Mutating a helical minibinder against Hexamita inflata frataxin

The target is frataxin from Hexamita inflata, a member of a protein family involved in iron-sulfur cluster assembly. The site is a face of its β-sheet, with a few adjoining loop residues.

Target sequence: MNSHVCKCEPFTAIADKCLEEVTKYIDKKLPDAETKESHGVFAFKTDAGEFVLNRQVPEKQMWLSSPVSGPSHFDYVQNRFYEKNKKIGLSELLEKEIDQILKQ

The 69-residue starting binder: GLEEEARRLIREGEDLERRIEEAGLSLGPAMFAFMLLSNAQGYIEEGIPLTASQVEDARRALREAIAAQ

Backbone model:
């Protein structure tokens, strides 16, 4: 019943957990990649360029800037972040694009 | 204060973004800074208090992006 618990928004907690999961995934798949992380923004460099993922609090979205597919905006639906225009989840998009980069 | 400094940094970021685009260059190298500034702007719009570390990190990222140009 502390102020910390009462002031937490469900989106921020979900988004920060998502960022943590992505960070772990990138550390595993690209252990030598240069990364940066600050205040809800995670960036990692690849041979294709730099990816930047951030939680966008006002929109309640995860935003991705990808050197492969450009900007994507993911809504949280059905327990996952999903980009409705591209019809793809955040995890699926990252896995696909990282696999493509590693094949080159 | 923090909000006043953040608003200055946000304007500087918008100017940098414009200059990069006008020069025909990629925004990629500066995107980390732009995302930090976008988050700060969102906090201001939502009335969420900024922290000193948030503003300091945004300032540092912006200065690095400018220096890389």
């Amino acid at each position: 019943m502390n102020s910390h618990v009462c002031k937490c928004e469900p989106f921020t907690a979900i988004a920060d957990k998502c960022l943590e999961e992505v960070t772990k995934y990138i550390d595993k798949k690209l252990p030598d990649a240069e990364t940066k992380e600050s205040h809800g923004v995670f960036a990692f460099k690849t041979d294709a360029g730099e990816f930047v993922l951030n939680r966008q609090v006002p929109e309640k979205q995860m935003w991705l800037s990808s050197p492969v597919s450009g900007p994507s905006h993911f809504d949280y639906v059905q327990n996952r972040f999903y980009e409705k225009n591209k019809k793809i989840g955040l995890s699926e998009l990252l896995e696909k694009e990282i696999d493509q980069i590693l094949k080159q | 204060g923090l909000e006043e400094e953040a608003r200055r940094l946000i304007r500087e970021g918008e100017d940098l973004e414009r200059r990069i685009e006008e020069a025909g260059l990629s925004l990629g190298p500066a995107m980390f800074a732009f995302m930090l500034l976008s988050n700060a702007q969102g906090y201001i719009e939502e009335g969420i208090p900024l922290t000193a570390s948030q503003v300091e990190d945004a300032r540092r990222a912006l200065r690095e992006a400018i220096a890389a140009q």

Every structure and every effect on binding described here comes from computation, not experiment.

The target's Val41, Ala43 and Val52 form a small hydrophobic patch, bordered by polar residues including Lys36, Ser38, His39, Glu50 and Asn54. The binder lays helix 2 across it, with Met31, Phe32, Met35 and Leu36 doing the packing and Ser38, Asn39 and Tyr43 adding hydrogen bonds. From helix 3, Ser53, Gln54 and Asp57 hydrogen-bond to the target's His39. Each mutant is made from, and compared with, the parent, meaning the best design so far.

We begin with Gly28→Asn + Pro29→Ser + Met35→Val, all in helix 2. Gly28 and Pro29 only graze the target's Glu50, while Met35 rests on its Val41, Val52 and Asn54. Bearing these substitutions, the binder is predicted to bind with about unchanged strength, so the parent stays. Asn28 hydrogen-bonds to the Glu50 backbone, Ser29 remains peripheral, and Val35 keeps methionine's partners. However, the binder's Met31, Phe32 and Ser38 lose contact with the target's Val52, Glu37 and Gln56, respectively. Gains and losses may cancel.

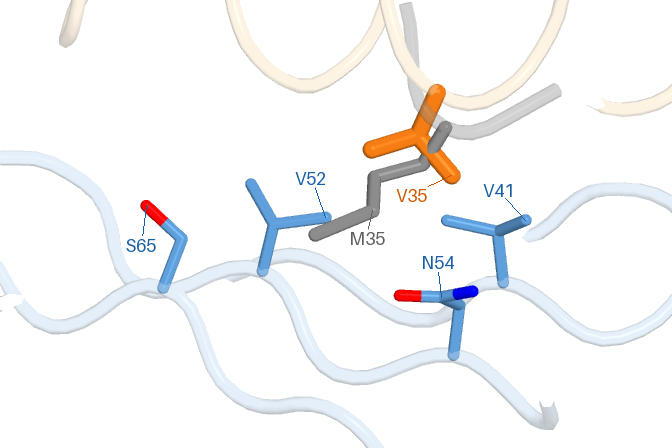
Met35→Val beside the target's Val41, Val52, Asn54 and Ser65, with the old side chain gray, the new one orange and target residues blue. Each close-up shows one of several predicted models, with close polar atoms joined by dashes; the description keeps to bonds found in a majority of the models.

Now take Met35→Val alone, shortening the side chain that covers the target's Val41, Val52 and Asn54. The predicted call is that binding is sharply down. Valine still reaches those residues, but the binder's Met31 comes off Val52. Thinner cover of the patch may be the cost, which the accompanying mutations perhaps offset in the previous mutant.

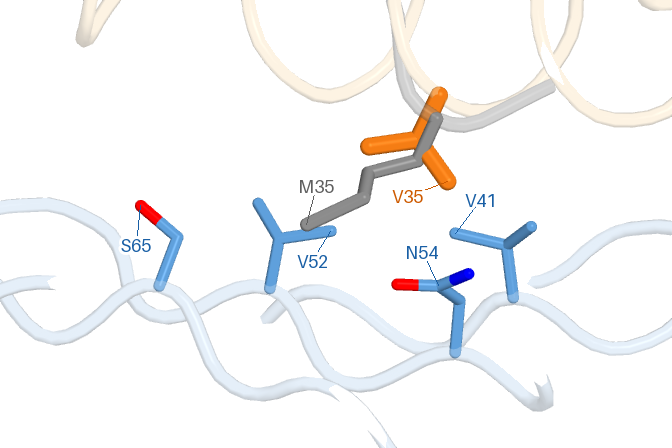
Met35→Val with the target's Val41, Val52, Asn54 and Ser65.

Ile20→Leu + Gly28→Asn + Met35→Val combines the mutations by the target's Glu50 and on its valine patch with one in helix 1, where Ile20 has no stable target contact. Compared with the parent, this mutant shows a large loss of predicted affinity. No reliable binding mode emerges, so contacts cannot say which mutation is responsible.

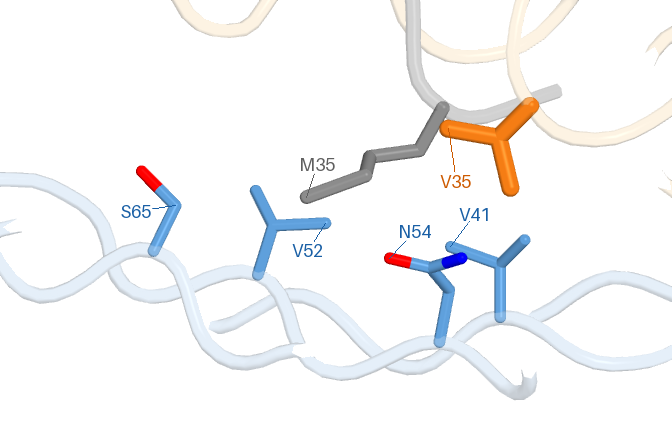
Met35→Val from this triple mutant, near the target's Val41, Val52, Asn54 and Ser65.

Phe32→Leu replaces the helix 2 ring that lies against the target's Lys36, Glu37, Val41 and Ala43. The modelled complex is far less tight than the parent's, and the binder cannot be placed with confidence. Leucine is hydrophobic too, so the position probably needs the broad, flat ring to span the small nonpolar side chains and the aliphatic stem of Lys36.

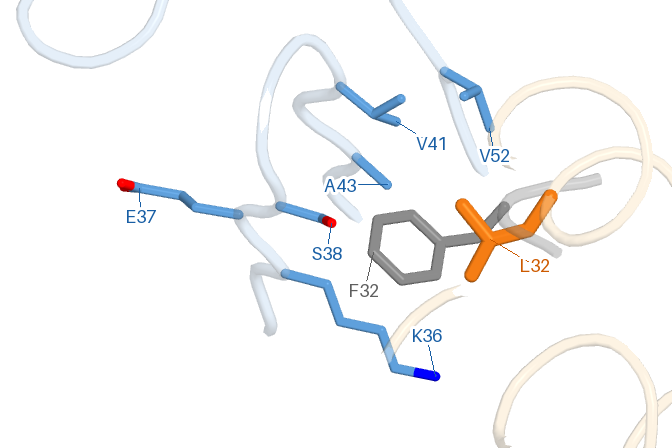
Phe32→Leu among the target's Lys36, Glu37, Ser38, Val41, Ala43 and Val52.

Asn39→Gln lengthens a helix 2 amide that hydrogen-bonds to the target's Asn54 and to the backbone of its His39. With this substitution, the binder is expected to bind much less strongly. Gln39 keeps the backbone bond and leans on His39, but loses Asn54. The extra methylene seems to spoil the spacing needed to bridge them.

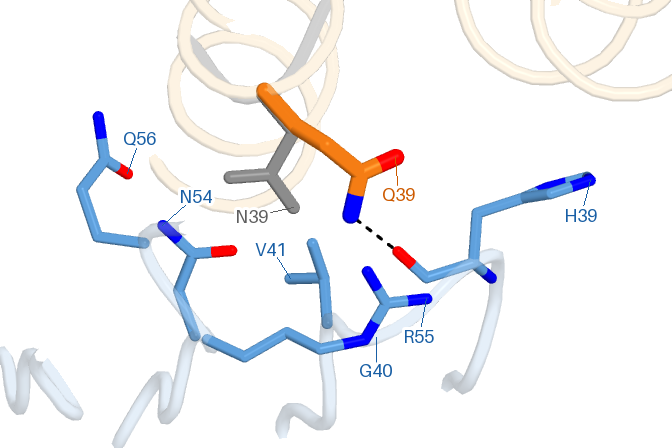
Asn39→Gln near the target's His39, Val41, Asn54 and Gln56.

In Gly28→Asn + Met35→Val + Ala40→Leu, the residues replaced are the glycine skimming the target's Glu50, the methionine on its valine patch, and a helix 2 alanine with no lasting target contact. Here the computed verdict is that binding falls steeply. The model finds no convincing placement, and the loss cannot be pinned on any one mutation.

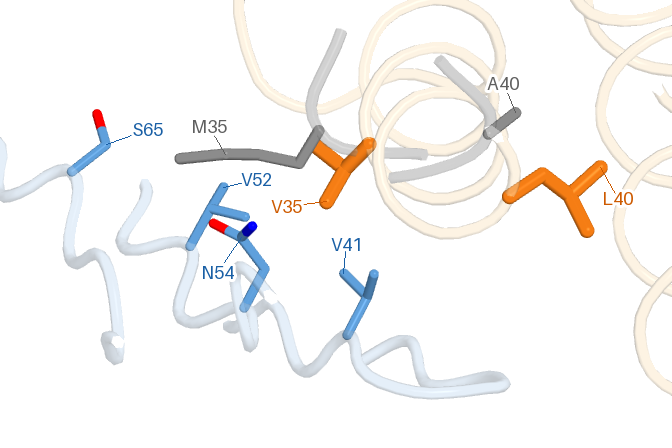
Met35→Val and Ala40→Leu, with the target's Val41, Val52, Asn54 and Ser65.

Leu25→Arg + Gly28→Asn + Met35→Val joins the same changes by the target's Glu50 and valine patch to one in the loop before helix 2, where Leu25 makes no steady contact. Relative to the parent, the mutant gains predicted affinity, and it becomes the new parent with all three mutations. Asn28 packs against Glu50 and bonds to its backbone, Val35 holds the patch, and Arg25 stays clear of the target. The contacts that the first mutant lost from Met31, Phe32 and Ser38 go here too. Asn28 may supply an anchor, but that mutant had the same bond without a gain, so the credit belongs to the combination.

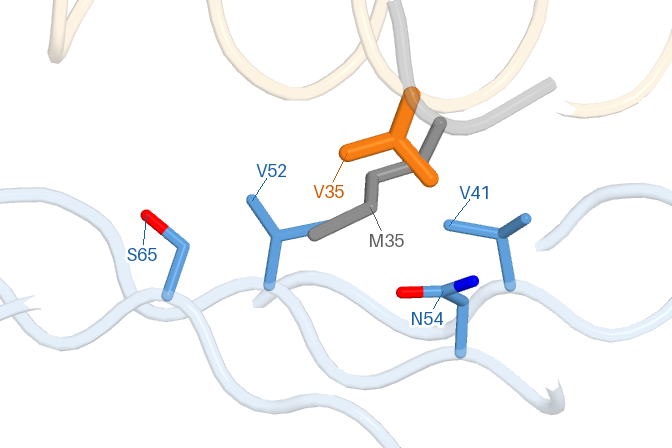
Met35→Val from this combination, against the target's Val41, Val52, Asn54 and Ser65.

Phe32→Gln + Val35→Tyr + Asn39→Gln rebuilds the middle of helix 2. In the parent, Phe32 covers the target's Lys36, Val41 and Ala43, Val35 sits on Val41, Val52 and Asn54, and Asn39 now bonds to Gln56. The resulting complex is predicted to be far weaker, with no trustworthy geometry. Polar glutamine is probably a poor cover for the patch and tyrosine may crowd it, though the three effects cannot be separated.

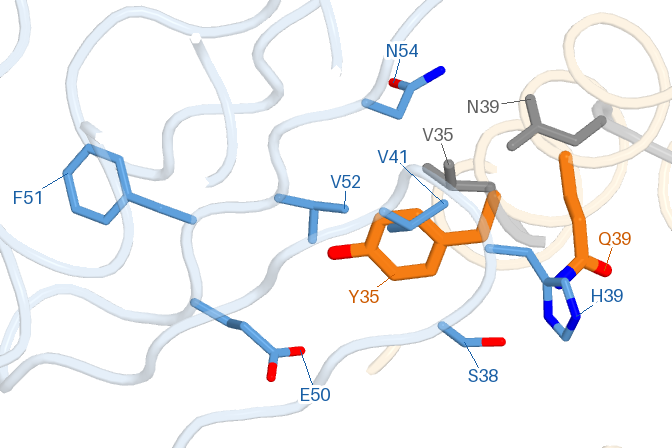
Val35→Tyr and Asn39→Gln laid onto the parent's pose, near the target's His39, Val41, Val52 and Asn54.

Gly13→Ala + Ser53→Glu + Asp57→Glu alters helices 1 and 3. Gly13 has no regular target partner, Ser53 hydrogen-bonds to the target's His39, and Asp57 bonds to and nestles against its Ser38. Carrying these, the binder is predicted to bind far more weakly, and its placement becomes uncertain. The glutamates may overshoot partners suited to short side chains, or bring too much negative charge near the target's Glu37, but an effect of Ala13 is not excluded.

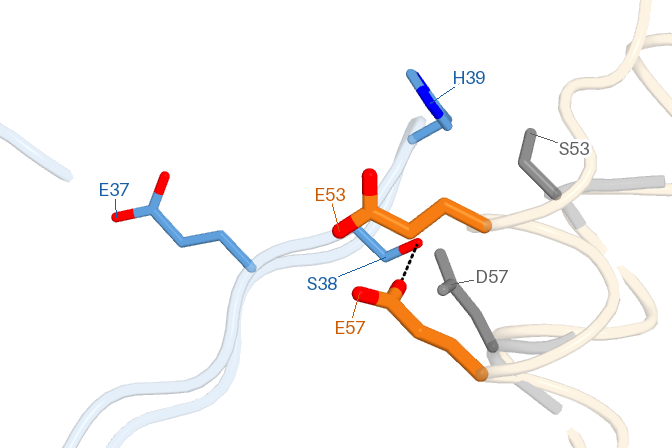
Asp57→Glu and Ser53→Glu beside the target's Glu37, Ser38 and His39.

Pro29→Phe puts a ring near the start of helix 2, where proline just brushes the target's Glu50. The prediction is that binding is essentially flat, and the parent is kept. Phe29 spreads over the target's Glu34, Thr35, Lys36, Ala43, Lys45 and Glu50. The binder's Asn28 abandons Glu50 for a hydrogen bond to Lys45, while its Met31 picks up Glu50 through packing and a backbone bond. This looks like an even trade, perhaps because the newly covered surface is mostly polar and offers a phenyl ring little reward.

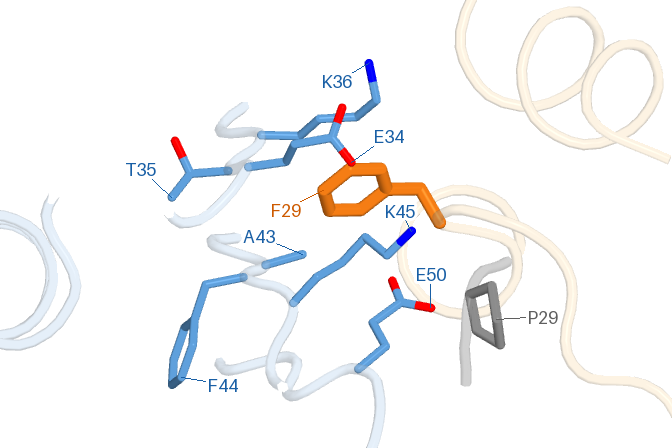
Pro29→Phe, with the parent laid onto the new pose, near the target's Glu34, Thr35, Lys36, Ala43, Lys45 and Glu50.

Asp57→Phe changes the helix 3 carboxylate that touches and hydrogen-bonds to the target's Ser38. Against the parent, the mutant shows a large drop in computed affinity, and no dependable pose is found. Phenylalanine cannot take over that hydrogen bond and is much bulkier, so this corner appears to want a compact polar group.

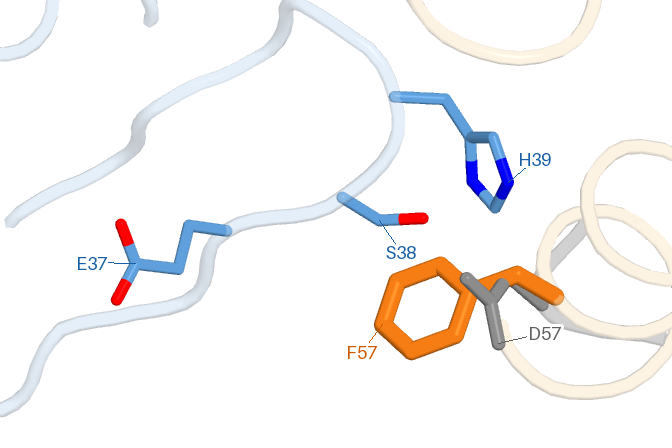
Asp57→Phe next to the target's Glu37, Ser38 and His39.

Asn28→Glu swaps the amide that rests on the target's Glu50, and bonds to its backbone, for an acid. This complex is expected to hold together far less tightly than the parent's, and its arrangement is unresolved. A carboxylate cannot donate a hydrogen bond as the amide can, and repulsion from Glu50 may add to the damage.

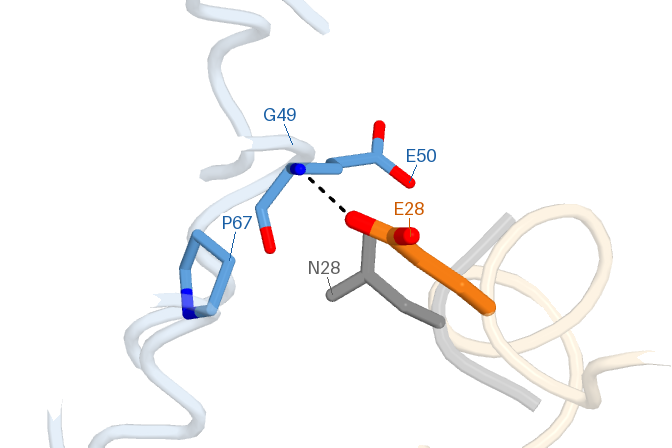
Asn28→Glu by the target's Gly49, Glu50 and Pro67.

Asn28→Met tries a flexible, nonpolar side chain in place of that same link to the target's Glu50 backbone. So substituted, the binder is predicted to bind much less strongly. Met28 only skims Glu50 and Ser65. The binder's Met31 regains the target's Val52 and its Phe32 regains Glu37, but that packing apparently cannot replace the hydrogen bond. Since methionine is neutral, charge alone cannot explain this position's sensitivity.

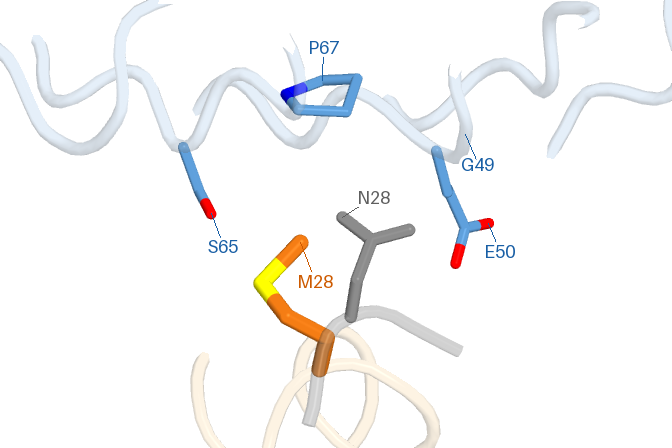
Asn28→Met with the target's Gly49, Glu50, Ser65 and Pro67.

Asn28→Ala + Phe32→Met + Asn39→Glu changes the residues that respectively hold the target's Glu50, cover its Lys36, Val41 and Ala43, and bond to its Gln56. The modelled result is that binding is far down, with no well-defined complex. Losing both the amide at 28 and the ring at 32 would fit the single mutants, though Glu39 could also contribute.

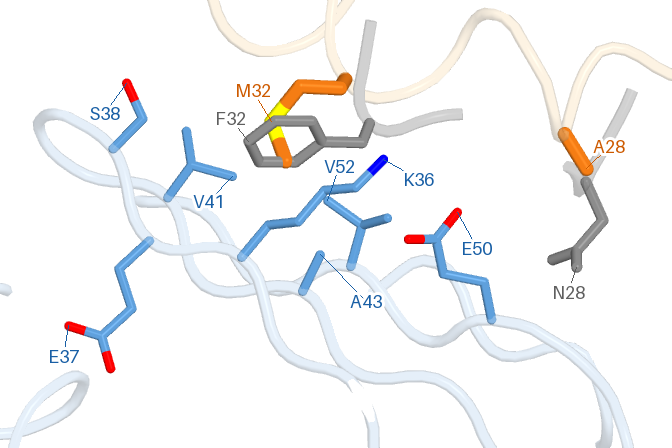
Phe32→Met and Asn28→Ala near the target's Lys36, Val41, Ala43, Glu50 and Val52.

Leu27→Pro falls in the loop just before helix 2, at a residue with no persistent target contact. In comparison with the parent, the mutant shows a gain in predicted affinity, and Pro27 is carried forward. Proline does not engage the target either, so contacts do not explain the gain. Its restricted backbone may stiffen the loop and help present the neighbouring Asn28.

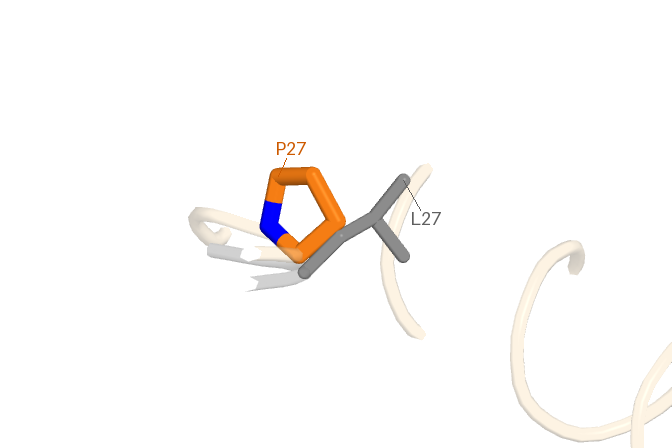
Leu27→Pro, with no target residue close enough to be drawn.

Asn28→His offers an imidazole in place of the amide that packs on the target's Glu50 and bonds to its backbone. The computed complex is much less tight than the parent's. His28 only glances off Glu50, Ser65, Ser66 and Pro67, and the hydrogen bond is gone. Histidine can be a donor, so asparagine's particular length and geometry probably matter as well as its polarity.

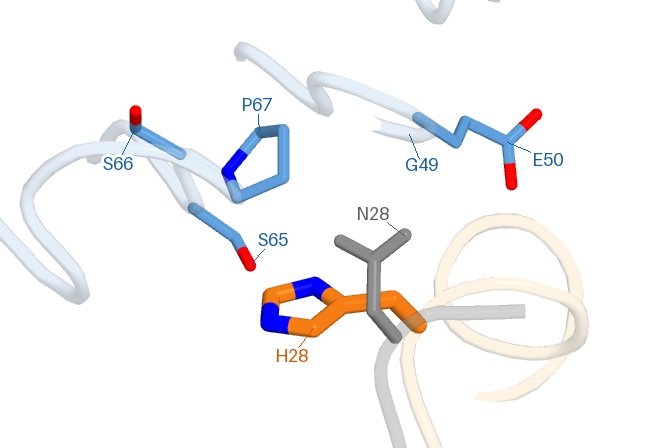
Asn28→His near the target's Gly49, Glu50, Ser65, Ser66 and Pro67.

Ala40→Leu, on its own, enlarges a helix 2 residue that makes no sustained contact with the target. Bearing it, the binder is predicted to bind more strongly, and the mutation is kept. Leu40 also stays off the target, so any benefit is presumably indirect, perhaps through the binder's own packing. The same mutation was part of a much poorer mutant that lacked Arg25 and Pro27, which shows how much the background can matter.

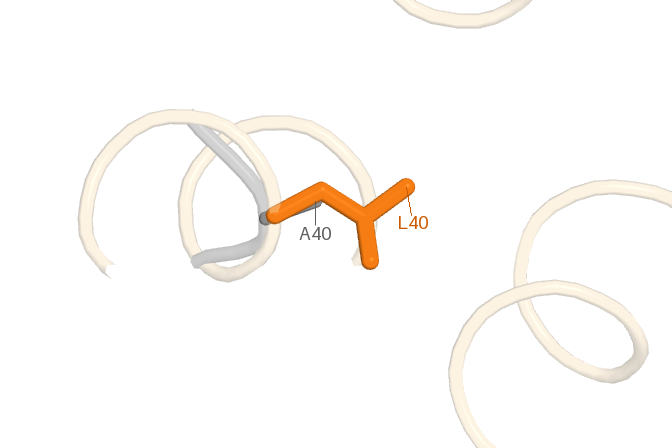
Ala40→Leu, with no target residue near enough to appear.

The best design is therefore Leu25→Arg + Leu27→Pro + Gly28→Asn + Met35→Val + Ala40→Leu. Its interface is modelled with confidence, and it is predicted to bind far better than the start.

Its sequence: GLEEEARRLIREGEDLERRIEEAGRSPNPAMFAFVLLSNLQGYIEEGIPLTASQVEDARRALREAIAAQ

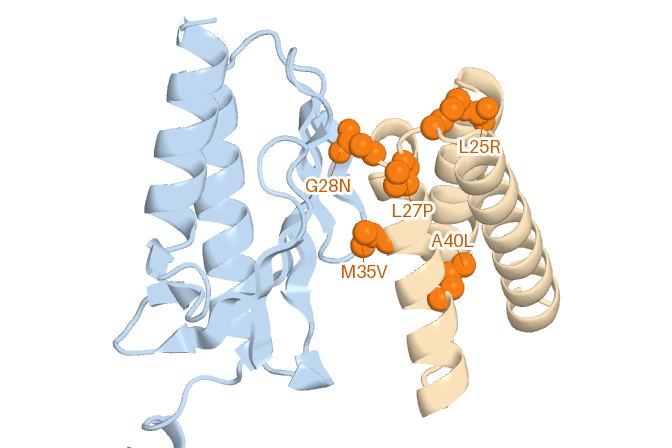
The whole final complex, with the target pale blue, the binder pale orange and the side chains that differ from the start as orange spheres.

The predictions favor a hydrophobic centre held between compact polar contacts. The binder's Phe32 covers the target's Lys36, Val41 and Ala43, Val35 sits on Val41, Val52 and Asn54, and Leu36 lies against Ser38 and Val41. Position 32 appears to need its aromatic ring, whereas valine at 35 serves only in the right combination. On one flank, position 28 favors asparagine, bonded to the target's Glu50 backbone. On the other, the binder's Ser53 and Gln54 hydrogen-bond to the target's His39, and its Asp57 to Ser38. Asparagine is also preferred to glutamine at binder position 39, although it is not among the final steady contacts.

The predictions argue against leucine at 32, against glutamate, methionine or histidine at 28, and against phenylalanine at 57, with weaker evidence against glutamates at 53 and 57. Extra contact from a ring at 29 brings no computed benefit. Pro27 and Leu40, by contrast, each improve predicted binding without a steady target contact, so the residues supporting the binding helix deserve attention too.